Target, a family 3 periplasmic subunit of an ABC-type transporter from Gemmatimonadaceae (possibly one domain of it): MDSKAFARALLACGALACSLPRDADGTLDRARHGTLRVGAFANPPWVIDTLGTLDGVEVRLVTDLARGLGARVTWIRKPEAELMEALHERELDLVVGGLTAAEPWAKQVAFTHPYHVDTVGVGVMPGAVTRTVVRQHVLAVAKGENAWLVHVERFLRARRPTIPAEMRSAGS

Starting nanobody: EVQLVESGGGLVQAGGSLGLSCSASGLTVSTTANGWYRQAPGKQREFVARISRSGFTVYADTVKGRFTISRDNAKNTVYLQMNSLKPEDTAVYYCSSSPDITYDYWGQGTLVTVSS

The predicted pose of the binder on its target:
Amino acid sequence: MDSKAFARALLACGALACSLPRDADGTLDRARHGTLRVGAFANPPWVIDTLGTLDGVEVRLVTDLARGLGARVTWIRKPEAELMEALHERELDLVVGGLTAAEPWAKQVAFTHPYHVDTVGVGVMPGAVTRTVVRQHVLAVAKGENAWLVHVERFLRARRPTIPAEMRSAGS
Amino acid sequence: EVQLVESGGGLVQAGGSLGLSCSASGLTVSTTANGWYRQAPGKQREFVARISRSGFTVYADTVKGRFTISRDNAKNTVYLQMNSLKPEDTAVYYCSSSPDITYDYWGQGTLVTVSS
């Protein structure tokens, strides 16, 4: 490669610096027309696991996400901590189960921006003042999968208007 | 063949400490994820602690700050140090080893009884 070709390649790389970052494992590219490995833990109404049959708001979101990618979903149903460990080790592409931004996993995995916000009442002690907690619901992906993270966030943003109705459906 | 053998269970007073060991043969603990689970009488088995292949640790909320999982690769052994024990920690404790998220090997269990 001569010096002018090298200089032009460097300029092209500089122009590409304005594009979305590439994923470390290329998760988005691997999922297109392939398999999406999704960890799910039961937490109604987000994930409902009835004798191995999955349903719920986040199960439907993943199914629609996978359809848009032309991907098959392989579901791994395990307790939350096991799934988050597997996600950190890059054995999964996505974890769902009604996760919130307050979860203690943010140092180990990447959360989407919140796609849904709700408020729940909390009673701490007998006779104590009842307080409310705002929950910011997120999905989780492996750290360093930034194009994948952005893809999931764009998908969730497009679905936000339908979430309240889906929550009412899952509740019935 | 793969074997996981727990040891170190016994009777301990509330507030006390106990260390469990899980000796592995037929697999290498440094290349698997390893965990501790427990089952109290009349309850389902529940997650306690897990250490990933890379050494990342996760704990159940009920034990966080009191229990510590660790691994000695030279001895092919996984440990659970249990401090500030409570009667609700009474259970049979099982060691697990997972070559990947889809498969677990299990030990036979060791009984821990915490008296009040």
């Amino acid at each position: 490669m001569d010096s002018k070709a090298f200089a032009r390649a460097l300029l092209a790389c500089g122009a590409l610096a304005c594009s979305l970052p590439r994923d470390a494992d290329g998760t988005l590219d691997r999922a297109r027309h392939g398999t999406l490995r999704v960890g799910a833990f039961a937490n109604p109404p987000w994930v409902i696991d009835t004798l191995g049959t999955l349903d719920g708001v986040e199960v439907r979101l993943v199914t629609d996400l996978a359809r848009g990618l032309g991907a098959r979903v392989t579901w791994i149903r395990k307790p939350e901590a096991e799934l988050m460990e597997a996600l950190h080790e890059r054995e999964l592409d996505l974890v769902v189960g009604g996760l919130t931004a307050a979860e203690p996993w943010a140092k180990q995995v990447a959360f989407t921006h919140p796609y849904h916000v709700d408020t729940v009442g909390v009673g701490v002690m007998p006779g104590a003042v009842t307080r409310t907690v705002v929950r910011q619901h997120v999905l989780a992906v492996a750290k360093g999968e930034n194009a994948w993270l952005v893809h999931v966030e764009r998908f969730l943003r497009a679905r936000r208007p339908t979430i309240p109705a889906e929550m009412r459906s899952a509740g019935s | 063949e793969v074997q996981l053998v727990e040891s170190g269970g016994g009777l301990v007073q509330a507030g006390g400490s106990l260390g469990l060991s899980c000796s592995a043969s037929g697999l290498t603990v440094s290349t698997t994820a390893n965990g501790w689970y427990r089952q109290a009488p009349g309850k389902q088995r529940e997650f306690v602690a897990r250490i990933s292949r890379s050494g990342f640790t996760v704990y159940a909320d009920t034990v966080k700050g009191r229990f510590t999982i660790s691994r000695d690769n030279a001895k092919n052994t996984v440990y659970l140090q249990m401090n500030s024990l409570k009667p609700e920690d009474t259970a049979v404790y099982y060691c697990s080893s997972s070559p990947d998220i889809t498969y677990d090997y299990w030990g036979q269990g060791t009984l821990v009884t915490v008296s009040s």

The site centres on an acidic target helix bearing Glu82, Glu85 and Glu89, with Ile76, Lys78, Glu91 and Trp105 nearby. The nanobody meets it through CDR2, CDR3 and framework residues Tyr37 and Phe47. Numbering is sequential along each chain, not by an antibody scheme.

All structures and outcomes here are computed, not measured. Each round changes the nanobody and is compared with the best design so far, which is replaced only when bettered.

## Round 1

Problem: CDR2's Phe56 rests on target Glu85, His88 and Gln108, while CDR3's Pro99 makes no steady contact. What does Phe56→Met + Pro99→Phe do?

Solution: Predicted affinity rises, and both changes stay. Met56 keeps those neighbours and adds target Trp105, perhaps through its flexibility; Phe99 only grazes target Glu91. Neither change can be credited alone.

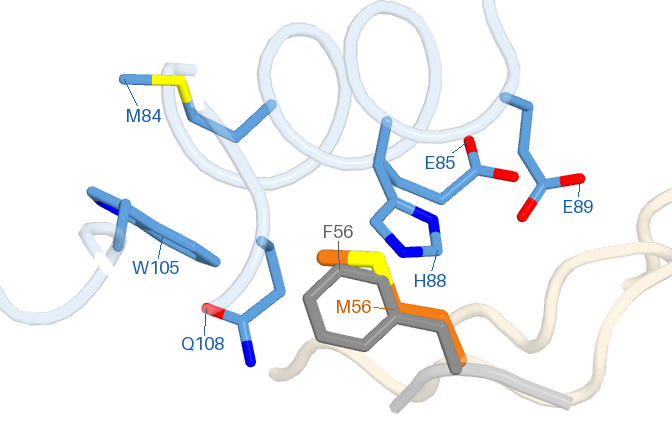
Phe56→Met near target Glu85, His88 and Trp105, with the old side chain gray, the new orange and target residues blue. Only one of the repeated predictions is pictured each time, with dashes for its possible hydrogen bonds; the discussion ignores those that don't recur across predictions.

## Round 2

Problem: CDR2's Ser54 hydrogen-bonds to target Glu89. Can Ser54→Tyr serve instead?

Solution: The predicted loss is large, and no reliable binding pose emerges. Tyrosine keeps a hydroxyl, but its ring probably carries it too far out.

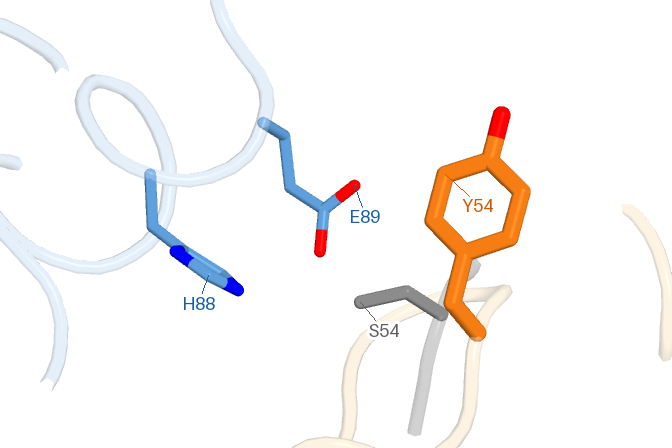
Ser54→Tyr beside target His88 and Glu89.

## Round 3

Problem: Met56 lies against target Glu85, His88, Trp105 and Gln108. How does Met56→Leu compare?

Solution: Predicted binding is reduced. Leucine loses target Trp105 while keeping the rest, suggesting that methionine's longer reach is useful.

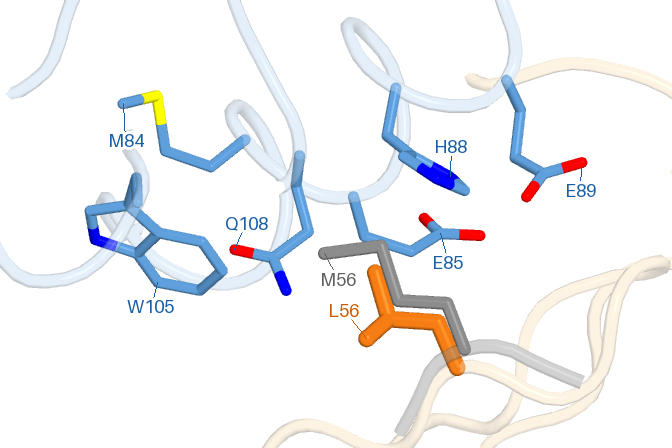
Met56→Leu near target His88, Trp105 and Gln108.

## Round 4

Problem: CDR1's Ala33 brushes target Glu85. In CDR2, Arg50 forms salt bridges with target Glu82 and Glu85, Ser54 bonds to Glu89, and Val58 touches Ala81, Glu85 and Trp105. What follows Ala33→Leu + Arg50→Val + Ser54→Pro + Val58→Ile?

Solution: The set is expected to hurt badly, and the complex becomes uncertain. Removing a positive charge and a hydroxyl from an acidic surface is a plausible cause.

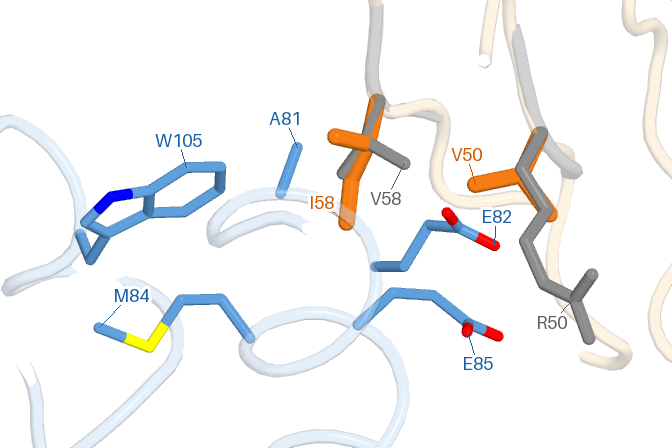
Val58→Ile + Arg50→Val, overlaid on the earlier pose, by target Ala81, Glu82 and Glu85.

## Round 5

Problem: Ala33 makes only faint contact with target Glu85. What about Ala33→Ser alone?

Solution: This is a predicted gain, and it is kept. The new hydroxyl hydrogen-bonds to target Glu85, likely satisfying the carboxylate with little added bulk. Binder Arg50 meanwhile trades its salt bridge with target Glu82 for packing.

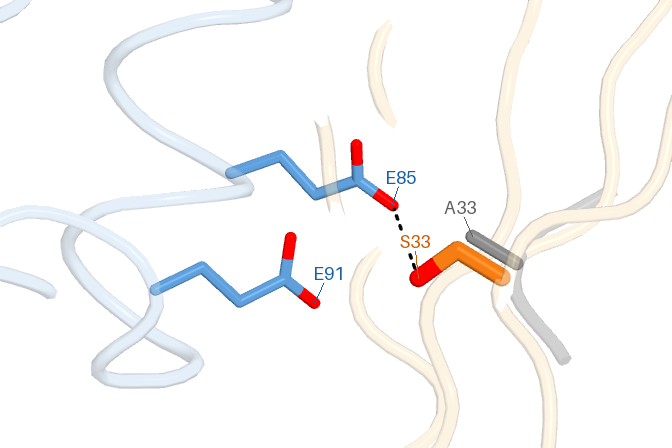
Ala33→Ser near target Glu85 and Glu91.

## Round 6

Problem: In CDR2, Arg53 pairs with target Glu89 and Glu91, and Tyr59 skims Ala81. How does Arg53→Tyr + Tyr59→Phe fare?

Solution: Predicted affinity falls sharply, with no dependable pose. The likelier culprit is Tyr53, which cannot form arginine's salt bridges.

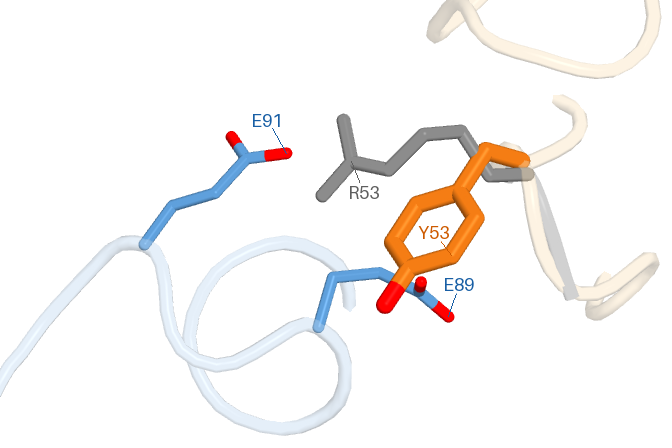
Arg53→Tyr, overlaid on the earlier pose, by target Glu89 and Glu91.

## Round 7

Problem: Ser33 hydrogen-bonds to target Glu85, and CDR2's Ser52 nestles against Glu85 and Glu89, bonding to both. What comes of Ser33→Ala + Ser52→Asp?

Solution: The pair is predicted to be very damaging, leaving the pose unresolved. Earlier designs docked with Ala33, so suspicion falls on Asp52, a negative charge among glutamates.

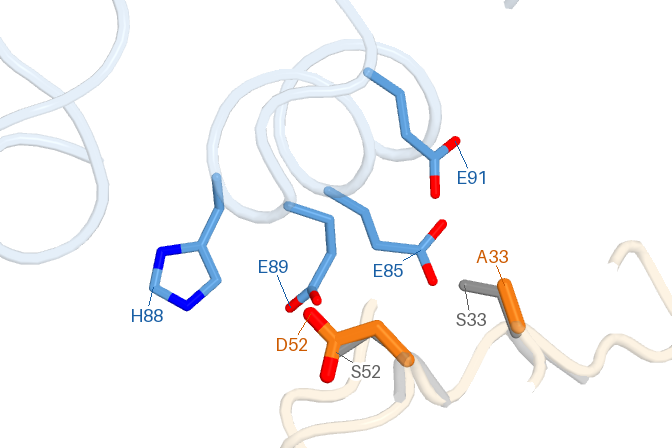
Ser52→Asp + Ser33→Ala, overlaid on the earlier pose, by target Glu85 and Glu89.

## Round 8

Problem: Arg50 lies against target Glu82 and forms a salt bridge with Glu85; Tyr59 skims Ala81. What does Arg50→Lys + Tyr59→Phe bring?

Solution: Predicted binding is improved, and both are carried forward. Lys50 still lies against both glutamates but pairs with target Glu82, perhaps complementing Ser33's hold on Glu85. Phe59 remains peripheral, and the two effects are not separated.

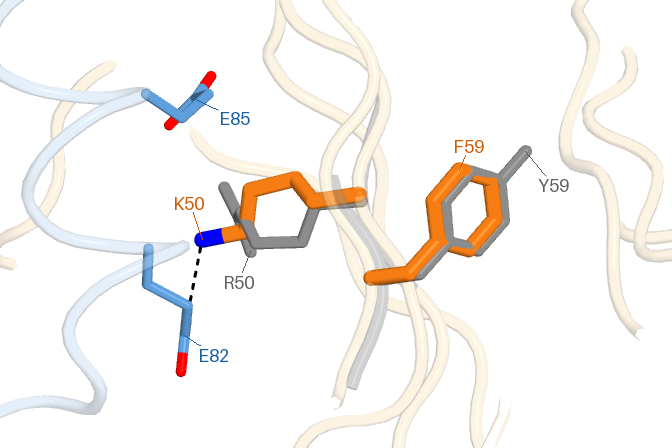
Arg50→Lys + Tyr59→Phe, with target Glu82 and Glu85.

## Round 9

Problem: Ser52 bonds to target Glu89, Met56 reaches Trp105, and Phe99 grazes Glu91. CDR3's Ile101 sits among target Ile76, Lys78, Ala86 and Leu92. What of Ser52→Arg + Met56→Phe + Phe99→Asn + Ile101→Met?

Solution: A steep predicted loss follows, with no trustworthy placement. Arginine suits the target's charge but may be too large for position 52, though the other changes could contribute.

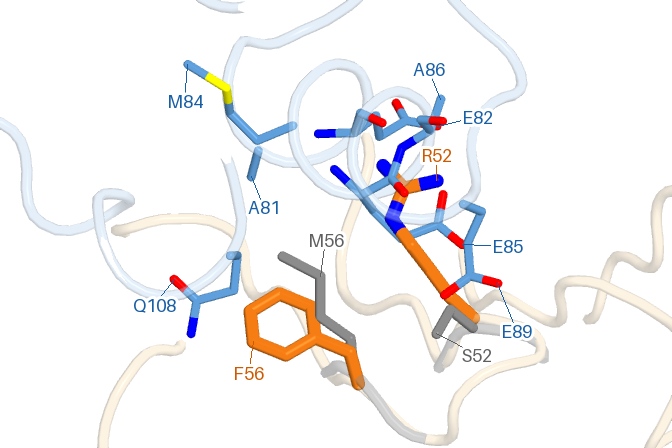
Met56→Phe + Ser52→Arg, overlaid on the earlier pose, by target Glu85, Glu89 and Gln108.

## Round 10

Problem: Met56 touches target Trp105 and its neighbours. In CDR3, Thr102 and Tyr103 lack steady contacts, and Asp104 just reaches target Lys78. What does Met56→Leu + Thr102→Phe + Tyr103→Asp + Asp104→Glu do?

Solution: The combination is predicted to be advantageous and is adopted whole. Phe102 covers target Arg37, Thr74, Ile76 and Leu92. The longer Glu104 forms a salt bridge with target Lys78, despite nearing the like-charged Glu82; Asp103 has no steady partner. Leu56 again misses target Trp105 and was a predicted loss alone, so CDR3 probably supplies the gain.

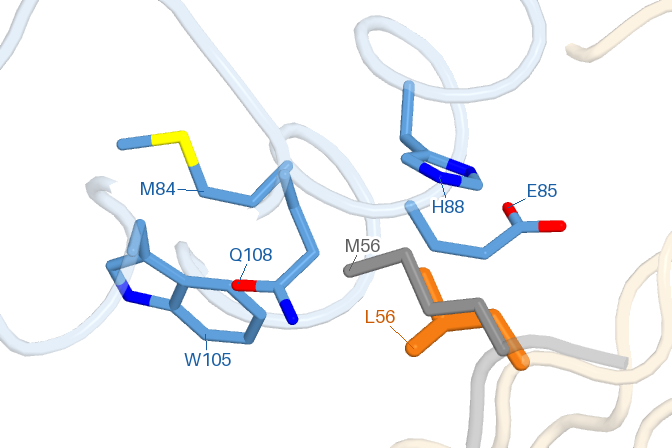
Met56→Leu near target Glu85, His88 and Trp105.

## Round 11

Problem: Ile101 and Phe102 both lean on target Ile76 and Leu92. How does Ile101→Thr + Phe102→Tyr turn out?

Solution: Predicted binding is greatly reduced, and the docking is unreliable. Both changes bring hydroxyls to a patch that appears to prefer nonpolar groups.

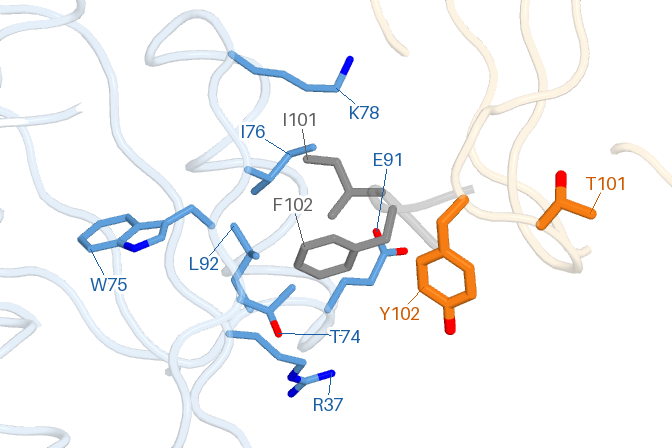
Phe102→Tyr + Ile101→Thr, overlaid on the earlier pose, by target Arg37, Ile76 and Leu92.

## Round 12

Problem: CDR3's Asp100 brushes target Glu91, and Glu104 pairs with Lys78. What happens with Asp100→Glu + Glu104→Ser?

Solution: Predicted affinity drops a long way. Glu100 remains marginal, Ser104 has no steady contact, and Phe102 loses target Arg37 and Leu92. The salt bridge may have been steadying the loop.

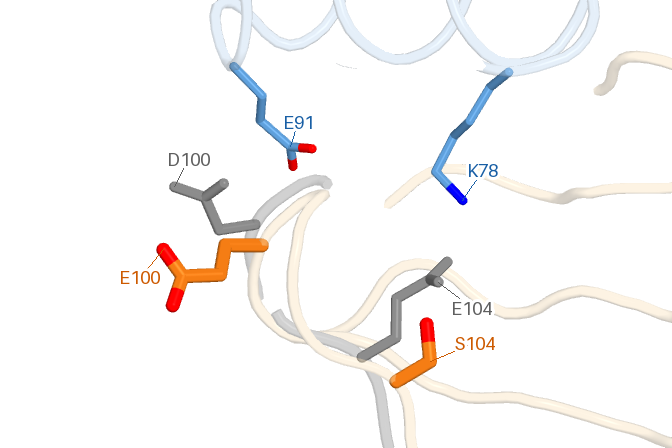
Glu104→Ser + Asp100→Glu near target Lys78 and Glu91.

## Round 13

Problem: Ser52 and Ser54 bond to target Glu89, Asp100 brushes Glu91, and Phe102 covers Ile76 and Leu92. What results from Ser52→Tyr + Ser54→Thr + Asp100→Glu + Phe102→Glu?

Solution: Together they are expected to hurt severely; no convincing complex forms. Crowding near target Glu89 and a charge on the nonpolar patch are both possible causes.

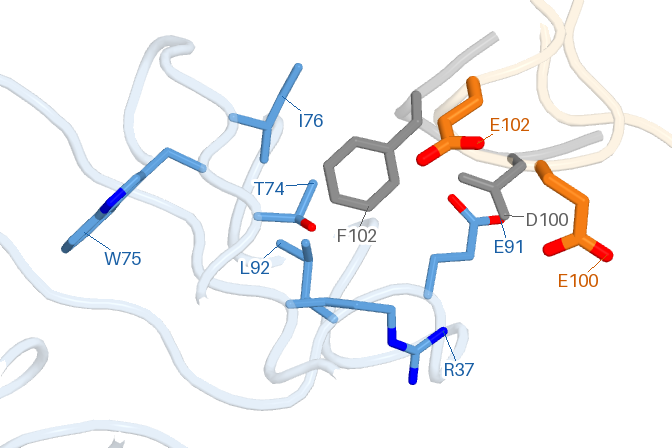
Phe102→Glu + Asp100→Glu, overlaid on the earlier pose, by target Ile76, Glu91 and Leu92.

## Round 14

Problem: Val58 touches target Ala81, Glu85 and Trp105, while Phe102 spans Arg37, Thr74, Ile76 and Leu92. Where does Val58→Ser + Phe102→Ser lead?

Solution: It brings a heavy predicted loss and an uncertain pose. Small, polar serines probably give up nonpolar packing in both places.

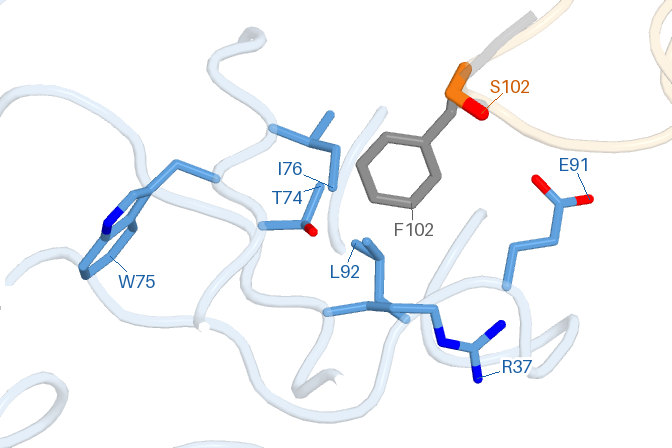
Phe102→Ser near target Arg37, Thr74, Ile76 and Leu92.

## Round 15

Problem: Ser33 and Ser54 hydrogen-bond to target Glu85 and Glu89, respectively. What is the effect of Ser33→Gly + Ser54→Leu?

Solution: Predicted binding is much reduced. Gly33 loses steady contact, Leu54 merely rests on target Glu89, and Lys50 leaves target Glu82 to pair with Glu85. Packing seems a poor substitute for the hydrogen bonds.

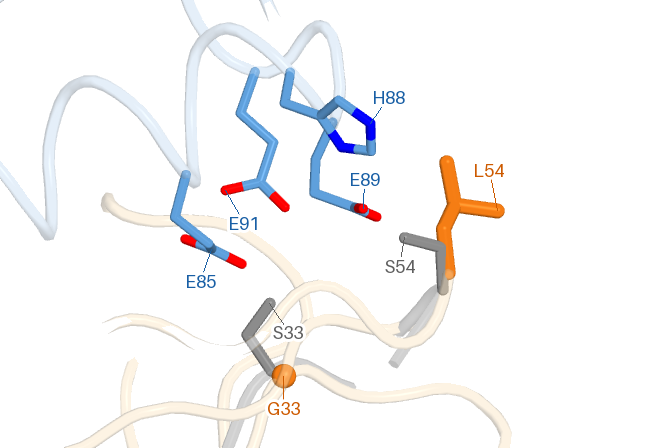
Ser54→Leu + Ser33→Gly near target Glu85 and Glu89.

## Round 16

Problem: Ser52 bonds to target Glu89, Ile101 and Phe102 cover Ile76 and Leu92, and Glu104 pairs with Lys78. How about Ser52→Leu + Ile101→Thr + Phe102→Met + Glu104→Asp?

Solution: These are predicted to be highly damaging, and no pose is secure. Position 52 loses its hydroxyl while CDR3's contacting side chains shrink, and either could be responsible.

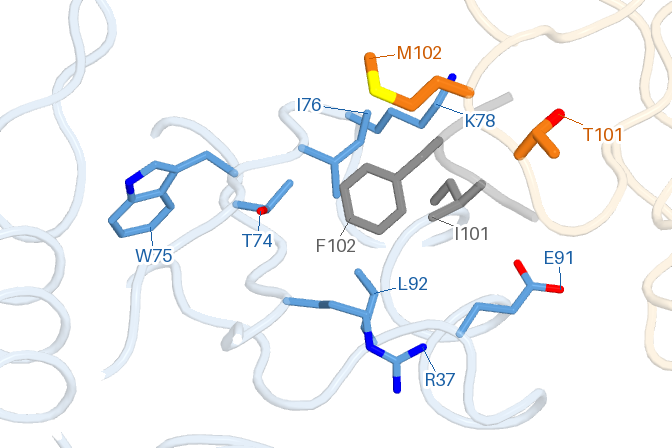
Phe102→Met + Ile101→Thr, overlaid on the earlier pose, by target Ile76, Lys78 and Leu92.

## Round 17

Problem: Ser52 bonds to target Glu89, Leu56 rests on His88, Ile101 touches Lys78 and Leu92, and Phe102 reaches Arg37 and Ile76. What does Ser52→Thr + Leu56→Met + Ile101→Lys + Phe102→Tyr give?

Solution: Predicted affinity falls far, without a credible pose. Met56 was favored earlier, so the cause likely lies elsewhere, perhaps in Lys101 bringing charge to a nonpolar spot beside target Lys78.

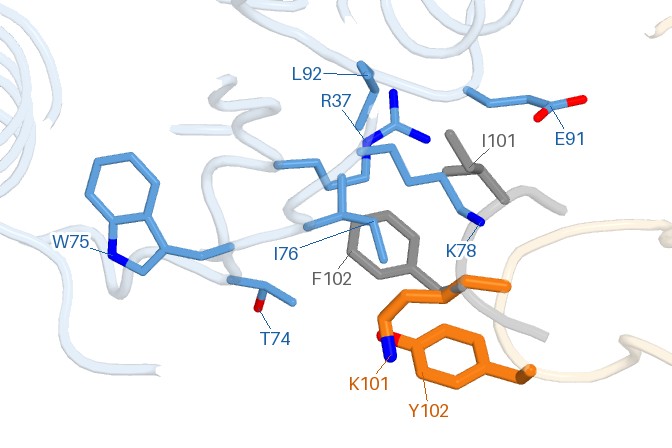
Ile101→Lys + Phe102→Tyr, overlaid on the earlier pose, by target Ile76, Lys78 and Leu92.

## What this target wants

The best design overall comes from round 10, with a confidently modelled interface and predicted binding far better than at the start: EVQLVESGGGLVQAGGSLGLSCSASGLTVSTTSNGWYRQAPGKQREFVAKISRSGLTVFADTVKGRFTISRDNAKNTVYLQMNSLKPEDTAVYYCSSSFDIFDEYWGQGTLVTVSS

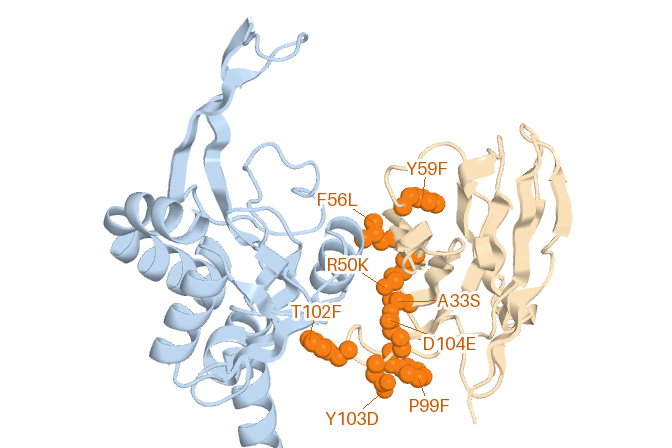
The final complex, target pale blue and binder pale orange, with side chains that differ from the start as orange spheres.

Against the target's glutamates, the predictions favor small hydrogen-bond donors and positive charges: binder Ser33 for Glu85, Ser52 and Ser54 for Glu89, Lys50 for Glu82, and Arg53 for Glu89 and Glu91. Framework Tyr37 and Phe47, never varied, also meet target Glu82.

On either side they favor nonpolar packing. Binder Ile101 and Phe102 cover target Ile76 and Leu92, with Glu104 pairing with Lys78 nearby. Binder Val58 touches target Trp105, as does methionine at 56, which outperforms the final design's leucine when compared directly.

They disfavor bulk at binder positions 52 and 54, acid at 52, polar replacements at 58, 101 and 102, and loss of charge at 50, 53 or 104. Of these warnings, only tyrosine at 54 is tested alone; the rest are inferred from combined changes.